# A nanobody against a bacterial HicB family protein

The target is a bacterial HicB family protein.

Target sequence: MNNVMTFEDGYKAVIAYDPKIEMFRGEFVGLNGAADFYAADLEGLKREGKTSLEVFLEVCAEKGIAPKKQAGRFALRLDPETYQSVAIAASASGKSINQFIVDSLKQSVQAV

Starting nanobody: EVQLLESGGGLVQPGGSLRLSCAASGFTIRRFGMSWVRQAPGKGPEWVSGIRRYPDITYYADSVKGRFTISRDNSKNTLYLQMNSLRAEDTAVYYCARLFPGGEPGDIDYRGQGTLVTVSS

Computed backbone of the complex, before any changes:
């Protein structure tokens, strides 16, 4: 089941039910910052998510903040056994280690 | 230009009441989370109360819960803090603040100049 809503320009929010207030909560992912919203139904989620995103983008513009986190580099720590397994699998597939990891991550996030 | 102007402070006896107002200009308060923060003489800032943009979920510090009520009037673009059963420890400069959208605690975007509340027996 996909609990992700997509908004304009590819912004995405994860949706979860909050039983304490009996509403759904959306939280945008991949932002250089944070934005969330609540609503009781799907139409409300669309409306409130759009408003929340617009406000976030306006504040970013006011402050000169790029709204999305840059796709980037990070240090990945692997134990030696895992590293060797990845290296072997990449080589067997005709890929660099980086390319293999990227492709594997793409498959994993699509399965969700 | 974003501006927040607090008013309604003054001298009041313990057990008394005050209502603080915060007139907002340059933005629409219904689009933002808002809060009240206070700073007692010689002390650091203390968060008092907050209200979400929507739904109007309100939050209170334990020290004021049951005595203070945050609210807003979107048609007047104004935030309020109703303060009842005031105590000497409530003496502080009270600041109205706009919150960064979905921000972490302490992510105040803009803050007003403050209004002084003195509770003196």
């Amino acid at each position: 089941m996909n609990n992700v809503m997509t908004f304009e320009d590819g912004y995405k929010a994860v949706i979860a039910y909050d039983p304490k207030i009996e509403m759904f909560r959306g939280e945008f992912v991949g932002l250089n910052g944070a934005a969330d919203f609540y609503a009781a139904d799907l139409e409300g989620l669309k409306r409130e998510g759009k408003t929340s995103l617009e406000v976030f983008l306006e504040v970013c513009a006011e402050k000169g903040i790029a709204p999305k986190k840059q796709a980037g580099r990070f240090a990945l720590r692997l134990d030696p056994e895992t590293y060797q397994s990845v290296a072997i699998a990449a080589s067997a597939s005709g890929k660099s280690i980086n390319q293999f990891i990227v492709d594997s991550l793409k498959q994993s996030v699509q399965a969700v | 230009e974003v501006q927040l102007l607090e008013s309604g402070g003054g001298l009041v006896q313990p057990g008394g009441s005050l209502r603080l107002s915060c007139a907002a200009s340059g933005f629409t308060i219904r689009r933002f989370g808002m809060s009240w923060v206070r700073q007692a003489p010689g002390k650091g800032p203390e968060w008092v109360s907050g209200i979400r943009r929507y739904p109007d979920i309100t939050y209170y510090a334990d020290s004021v819960k049951g005595r203070f009520t945050i609210s807003r009037d979107n048609s007047k673009n104004t935030l309020y803090l109703q303060m009842n059963s005031l105590r000497a420890e409530d003496t502080a400069v009270y600041y109205c603040a706009r919150l960064f959208p979905g921000g972490e605690p302490g992510d105040i975007d803009y803050r007003g100049q403050g209004t002084l509340v003195t509770v003196s027996s």

Every structure and binding effect here is a computed estimate, and it would take experiments to confirm them.

## The middle of CDR3 and the neighbouring loops

We begin with G102V in the nanobody's CDR3, numbering each chain sequentially. This mutant scores about level with the starting design, our reference until something beats it. The glycine only grazes target A34, A35 and D36. Valine instead rests against target I65, and binder P101 gains a backbone hydrogen bond with target A34. But other contacts go, including the salt bridge from binder D109 to target K63, so gains and losses may cancel.

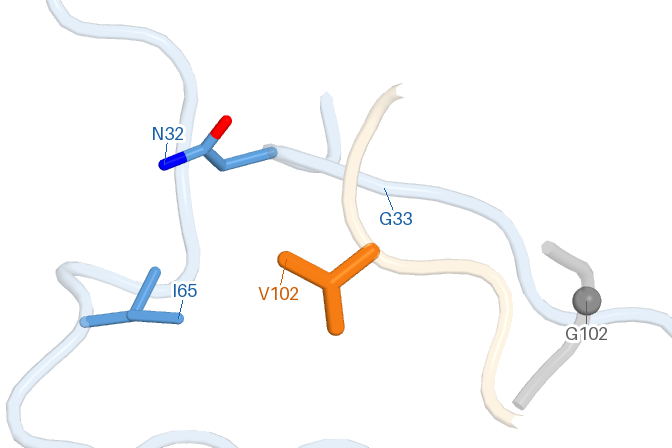
G102V near target N32, G33 and I65, with the old binder laid onto the new pose (old side chain gray, new one orange, target residues blue). Only one of the repeated predictions is pictured each time, with dashes for its possible hydrogen bonds; the discussion ignores those that don't recur across predictions.

With G102F, predicted affinity is again about unchanged. The ring lies against target G33 and F56, and its backbone hydrogen bonds with target A34. As with valine, binder D109 loses its salt bridge and binder R53 its hydrogen bond to the backbone of target E48. There seems to be room for bulk here, but no net reward.

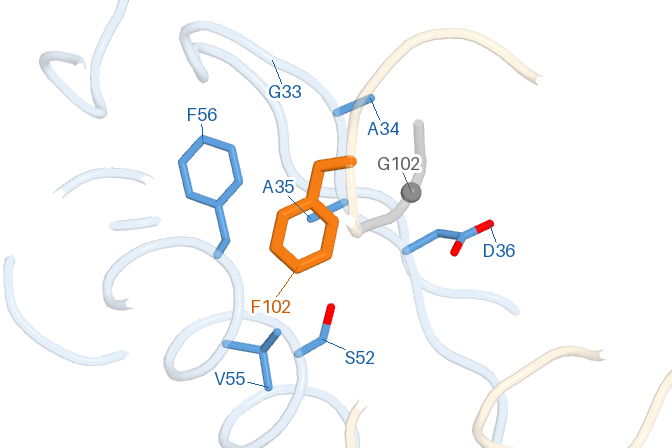
G102F among target G33, A34, A35, D36, V55 and F56.

Next, R31N+Y54F, in CDR1 and CDR2, scores much like the reference. Asparagine keeps the contact with target V55 but gives up arginine's salt bridge to target E58. Phenylalanine sits against target M23 and E48 just as tyrosine does. Apparently neither that salt bridge nor the tyrosine hydroxyl is essential in this setting.

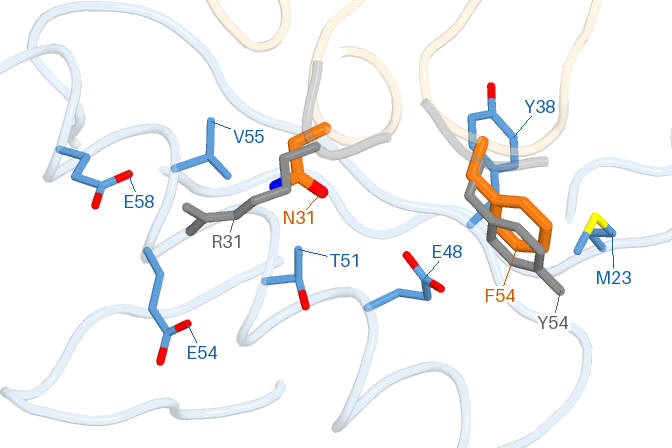
R31N+Y54F with target M23, Y38, E48, V55 and E58.

Y54F+P101G is expected to bind about as well as the reference. The ring at 54 again keeps its partners. In CDR3, proline lies across target V55, F56 and V59, a hydrophobic stretch of helix, while glycine merely brushes target A34. The contacts do not explain why giving up that packing costs so little.

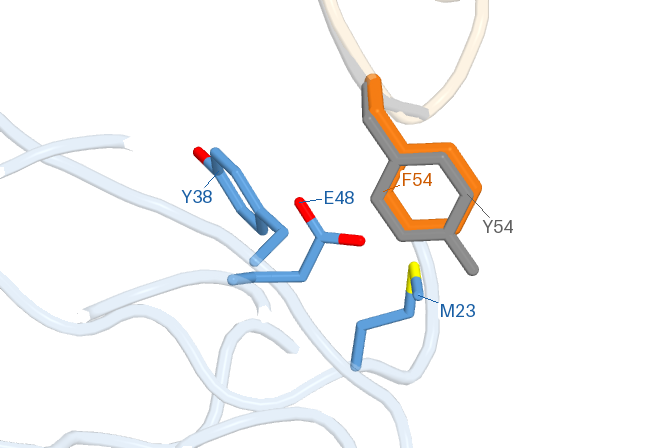
The Y54F swap beside target M23, Y38 and E48.

P55A+G102S scores far below the reference. Before the swaps, P55 in CDR2 nestles against target M23 and Y38, and G102 skims the target's A34 to D36 segment. The mutant cannot be placed reliably on the target, so we have no new contacts to read. Losing proline's packing and stiffness is a plausible cause, but we cannot separate it from the effect of the serine.

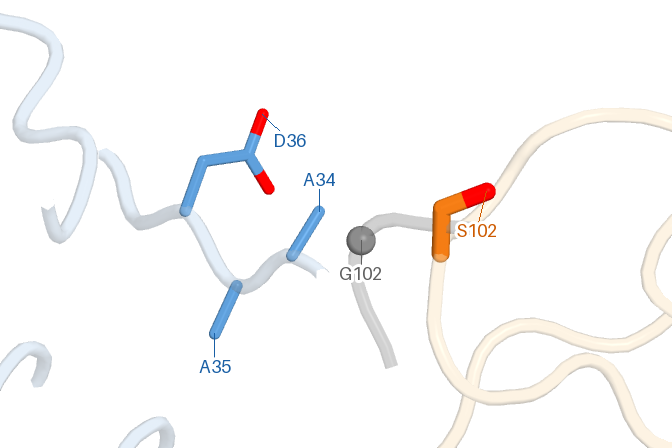
G102S near target A34, A35 and D36, with the mutant laid onto the earlier design's pose.

R52H+D109L leaves predicted affinity about where it is. In CDR2, histidine replaces arginine's salt bridge to target D36 with a hydrogen bond and stays against target Y38. In CDR3, leucine trades the salt bridge to target K63 for nonpolar contact, and removes a negative charge from beside target E62. Each swap may recover roughly what it surrenders.

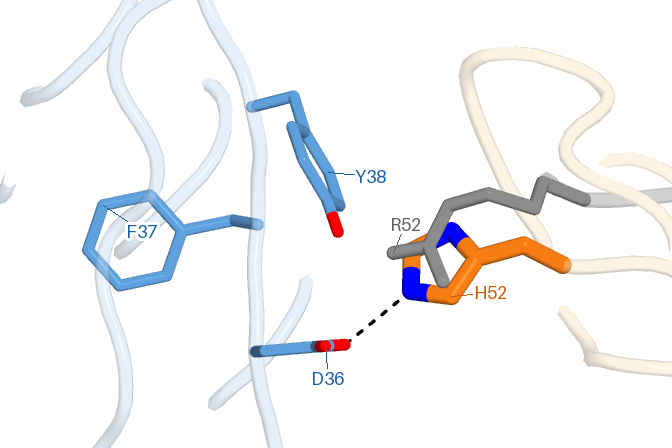
R52H facing target D36, F37 and Y38.

## CDR1 and the target helix

F32Y+G103P scores above the reference. In CDR1, phenylalanine touches target V55 and V59, whereas tyrosine keeps only V55. In CDR3, position 103 goes from having no settled partner to lightly touching target A34, and binder F100 picks up target K63. These modest changes hardly explain the gain. Proline may steady the loop, though either swap could be responsible. We carry both forward as the new reference.

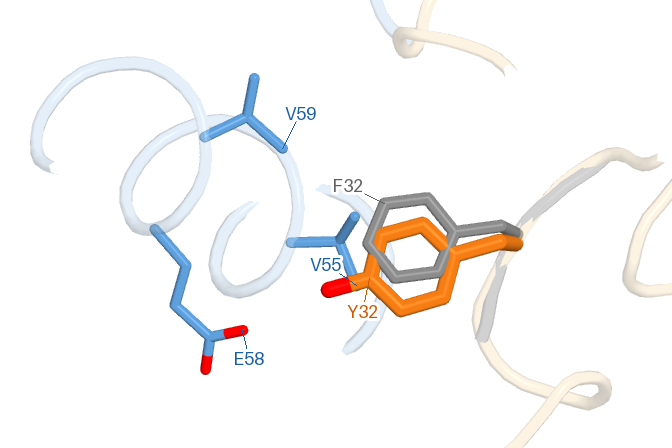
F32Y alongside target V55, E58 and V59.

On that background, Y32I is expected to be a weaker binder. Isoleucine still meets target V55, and binder R111 even gains a salt bridge to target E62, so the contacts alone do not account for the drop. Perhaps a short, branched side chain covers the helix surface less well than a flat ring.

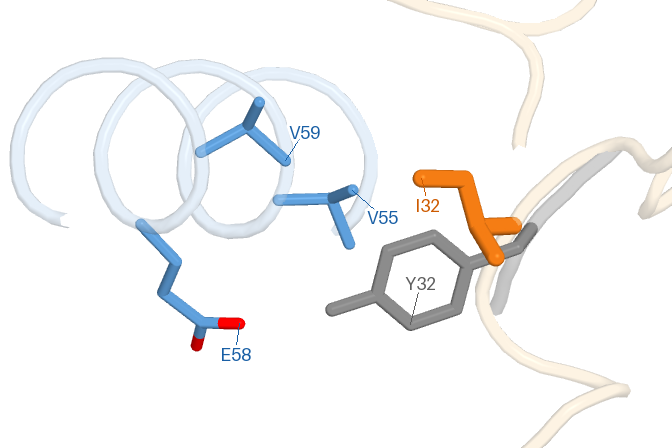
Y32I with target V55, E58 and V59.

For R30K+Y32M, predicted affinity is lower as well. In the reference, binder R30 forms a salt bridge with target E48; lysine, despite having the same charge, finds no lasting partner. Methionine preserves the contact with target V55 but, like isoleucine, lacks a ring. Either loss could matter, and we keep R30 and Y32.

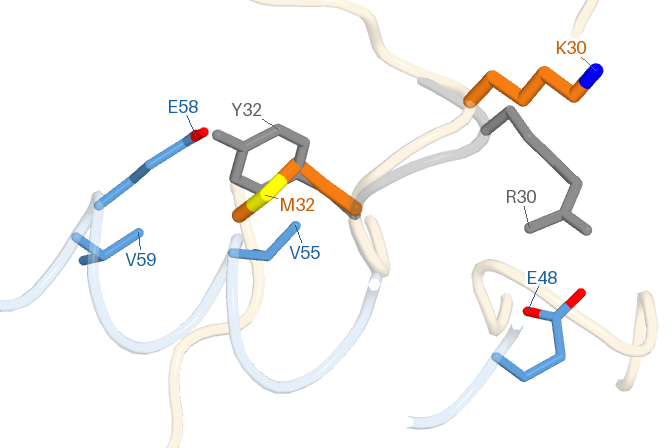
R30K+Y32M near target E48, V55, E58 and V59.

## Around target D36, E62 and K63

R52M+Y110K scores below the reference. Methionine still leans on target Y38, but it cannot pair with target D36, which both arginine and histidine engage. At the end of CDR3, Y110 has only glancing contact with target E62 and K63, and lysine holds on to neither. Leaving D36 without that polar partner is a reasonable explanation, although the two swaps are not tested apart.

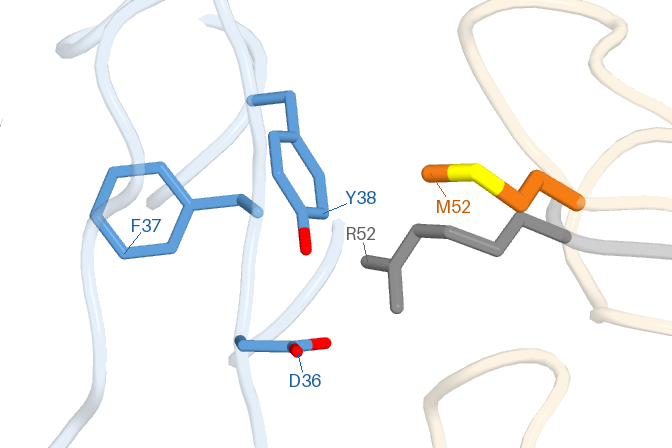
R52M opposite target D36, F37 and Y38.

Now D109S, which is expected to be a stronger binder. Aspartate has a mixed setting, attracted to target K63 but close to the like charge of target E62. Serine fits against target V59 and makes a hydrogen bond to K63 involving the backbone. Elsewhere, binder Y32 gains a hydrogen bond to target E58, and binder P101 gains backbone hydrogen bonds with target A35 and D36, while binder R53 loses its bond to the target E48 backbone.

Relief of repulsion probably helps. But leucine also removes the charge, with no net gain alongside R52H, so small size may count too. This mutant becomes the reference.

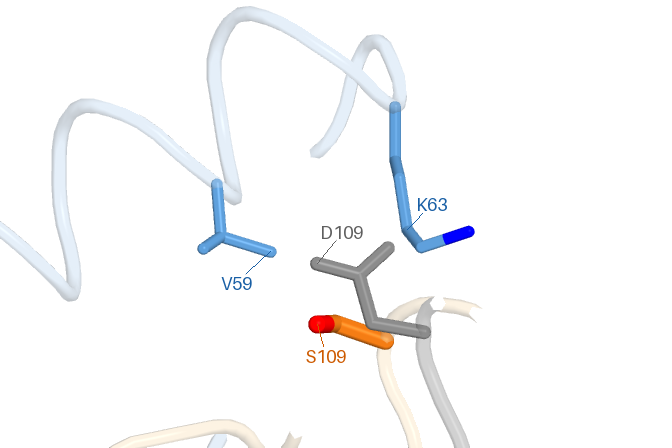
D109S next to target V59 and K63.

## Loop shape in and around the contact surface

I29F+E104D scores far above the reference. Neither position, one in CDR1 and one in CDR3, makes sustained contact with the target before or after. The differences appear elsewhere: binder Y32 reaches target V59, binder R53 recovers its hydrogen bond to the target E48 backbone, and binder G102 pairs backbone to backbone with target A34, while P101 lets go of its bond to target A35.

The swaps may act indirectly, by adjusting how the loops sit, and we cannot tell which matters more. Both go into the new reference.

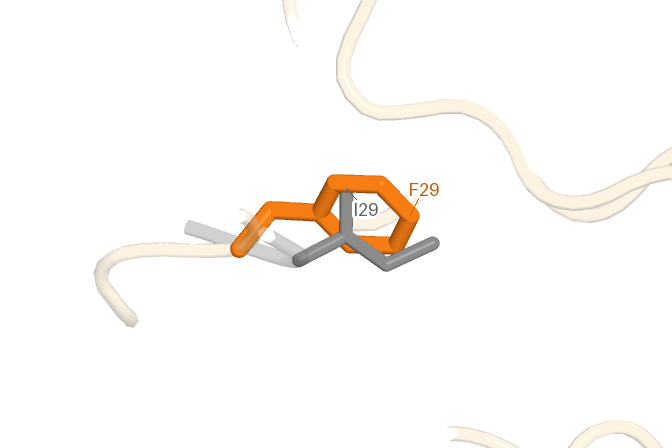
I29F, with no target residue close enough to be drawn.

With P55F+P101I, predicted affinity is much lower. Phenylalanine keeps target M23 and Y38 as partners, but its neighbours rearrange: binder R52 comes off Y38, and binder Y54 shifts from M23 to target F37 and Y38. At 101, proline rests on target A35, V55 and F56 and bonds to the D36 backbone, whereas isoleucine engages only target A34. Replacing both prolines with larger residues seems to disturb the seating of both loops.

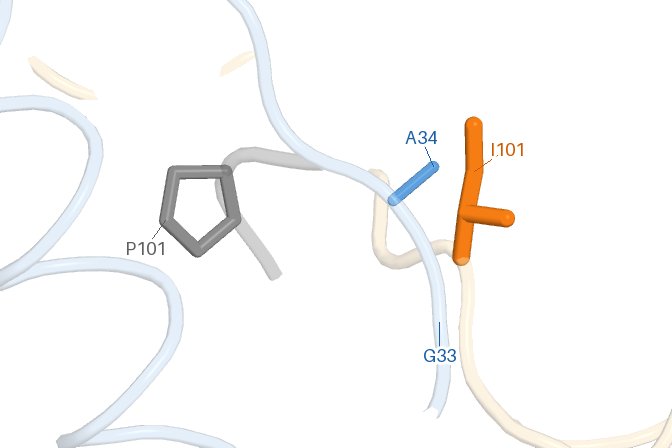
P101I near target G33 and A34, with the old binder laid onto the new pose.

P101G on its own scores below the reference. Glycine retains the backbone hydrogen bond with target D36, but the packing against target A35, V55 and F56 disappears. That points to the proline ring, through its surface, its rigidity or both. Recall that this swap, paired with Y54F, makes little difference in the starting design. The proline's value appears to depend on the binder around it.

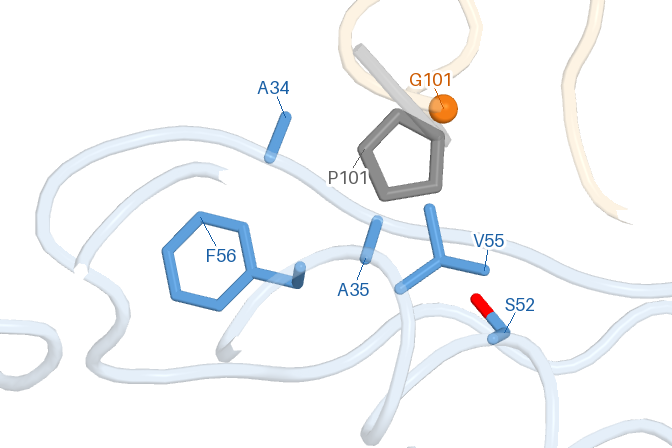
P101G among target A34, A35, S52, V55 and F56.

## Along the helix, from target E48 to K63

Y32N+Y54T is expected to be a far weaker binder. Binder Y32 covers target V55 and V59 and hydrogen bonds to E58; asparagine scarcely reaches V55. Threonine at 54 makes a hydrogen bond to target E48 but loses target M23. Small polar residues seem poor substitutes for broad rings on these nonpolar surfaces, though we cannot divide the cost between them.

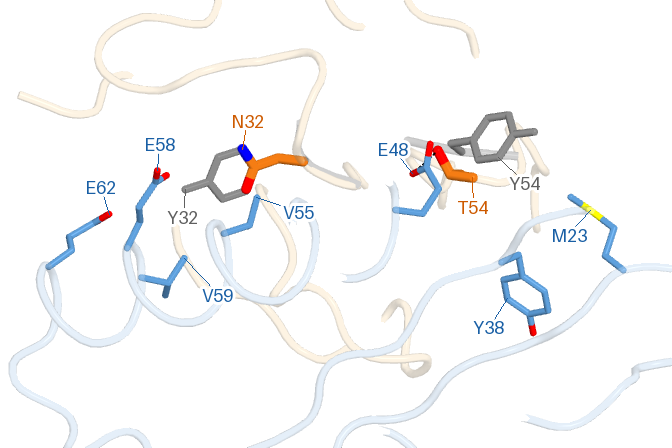
Y32N+Y54T with target M23, Y38, E48, V55, E58 and V59.

The single swap S109Q scores far below the reference. Glutamine stays against target V59 and forms a hydrogen bond to target E62, but serine's bond to target K63 is gone. Farther away, binder Y32 leaves V59, and binder P101 loses both its packing on target A35 and its backbone bond with D36. The longer side chain may push the loops out of place, at a cost that new hydrogen bonds do not repay.

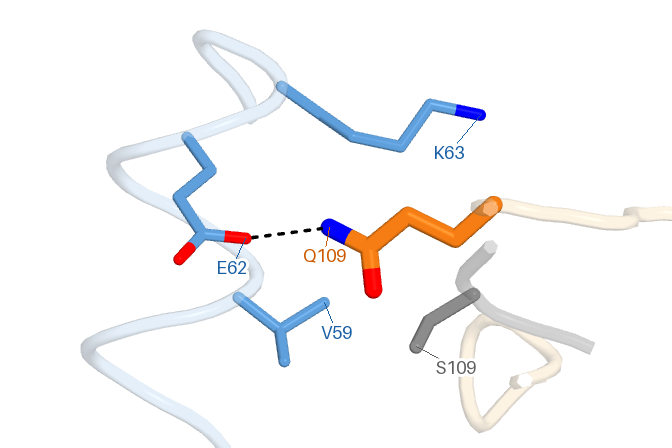
S109Q beside target V59, E62 and K63.

Predicted affinity is also sharply lower for Y54H. Histidine keeps target M23 but no longer touches target E48, and neighbouring binder P55 loses both M23 and Y38. Since phenylalanine preserves tyrosine's contacts in the earlier mutants, the likely need is for a large, mostly nonpolar ring. Histidine's smaller, more polar ring may be unable to hold this part of CDR2 in place.

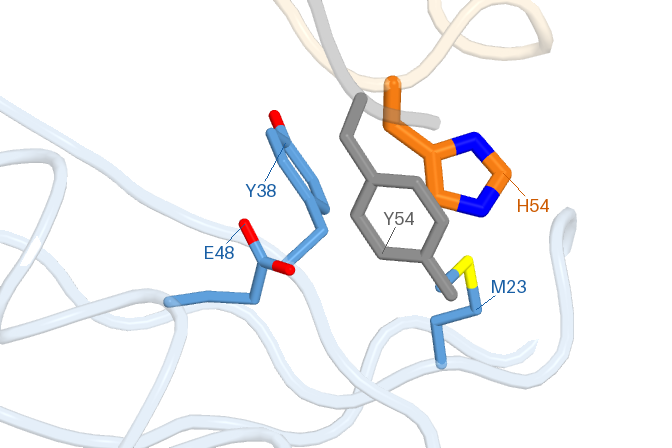
Y54H near target M23, Y38 and E48.

R98K+F100L, both in CDR3, is expected to bind much more weakly. Lysine maintains arginine's salt bridge to target E62. Leucine, however, only grazes target V59 and K63, where phenylalanine makes solid contact. Binder S109 loses its hold on both of those residues, and binder Y32 loses V59. The pattern suggests that the ring supports a cluster of contacts, but the lysine may share the blame.

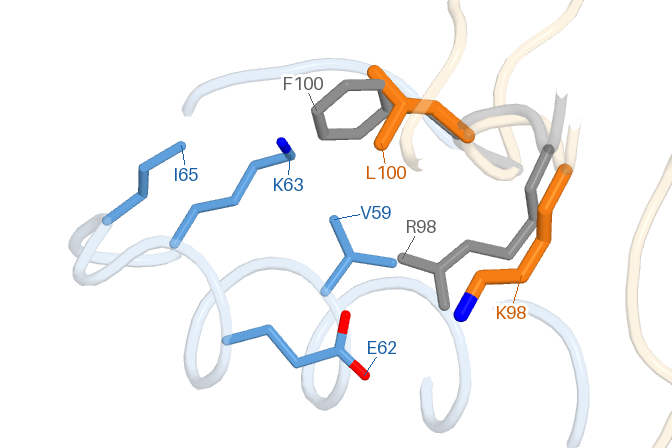
R98K+F100L facing target V59, E62, K63 and I65.

R31K+P103R scores below the reference. Binder R31 now lies against target T51 and forms a salt bridge with E54; lysine does both and adds target V55. At 103, proline's contact with target D36 gives way to an arginine pressed against target R25. Neighbouring positive charges and a looser loop are plausible penalties, although this pair does not isolate them.

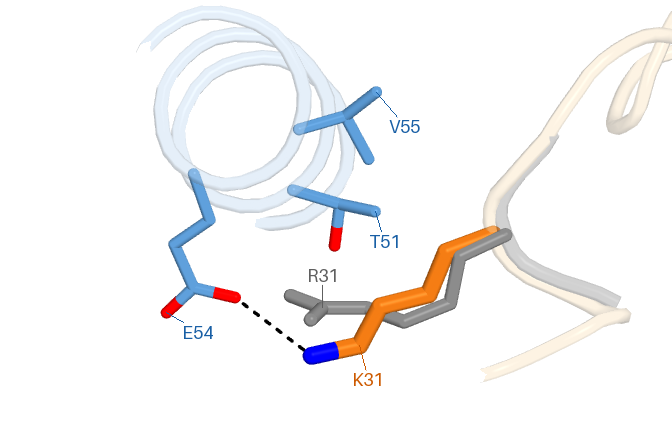
R31K alongside target T51, E54 and V55.

## What this target wants from a binder

The best design overall carries I29F+F32Y+G103P+E104D+D109S. It scores far above the starting nanobody, and its interface is modelled with confidence.

Final sequence: EVQLLESGGGLVQPGGSLRLSCAASGFTFRRYGMSWVRQAPGKGPEWVSGIRRYPDITYYADSVKGRFTISRDNSKNTLYLQMNSLRAEDTAVYYCARLFPGPDPGDISYRGQGTLVTVSS

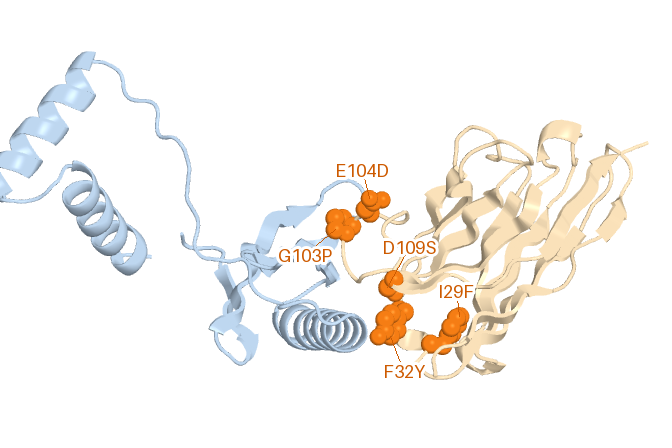
The whole final complex, with the target pale blue, the binder pale orange and the side chains that differ from the start as orange spheres.

The predictions favor rings over the target's nonpolar surfaces. Binder Y32, F100 and P101 cover the helix around target V55, F56 and V59. In CDR2, a tyrosine or perhaps phenylalanine at 54, proline at 55 and isoleucine at 57 cover the patch around target I21, M23 and Y38.

Around that packing, they favor polar partners for the target's acidic residues: binder R31 with E54, R52 with D36, R53 with E48, R98 with E62, and Y32 with E58. In CDR3 they prefer a small, neutral serine at 109 and a loop whose backbone at 101 and 102 can bond with target D36 and A34, with proline at 103. F29 and D104 are favored as a pair even without direct contact.

The predictions argue against replacing the aromatic rings with smaller or more polar side chains, removing the loop prolines, putting glutamine at 109, taking away the polar partner of target D36, or bringing a positive charge up to target R25. Above all, they favor keeping the loops seated together, since a new contact at one position can come at the expense of several elsewhere.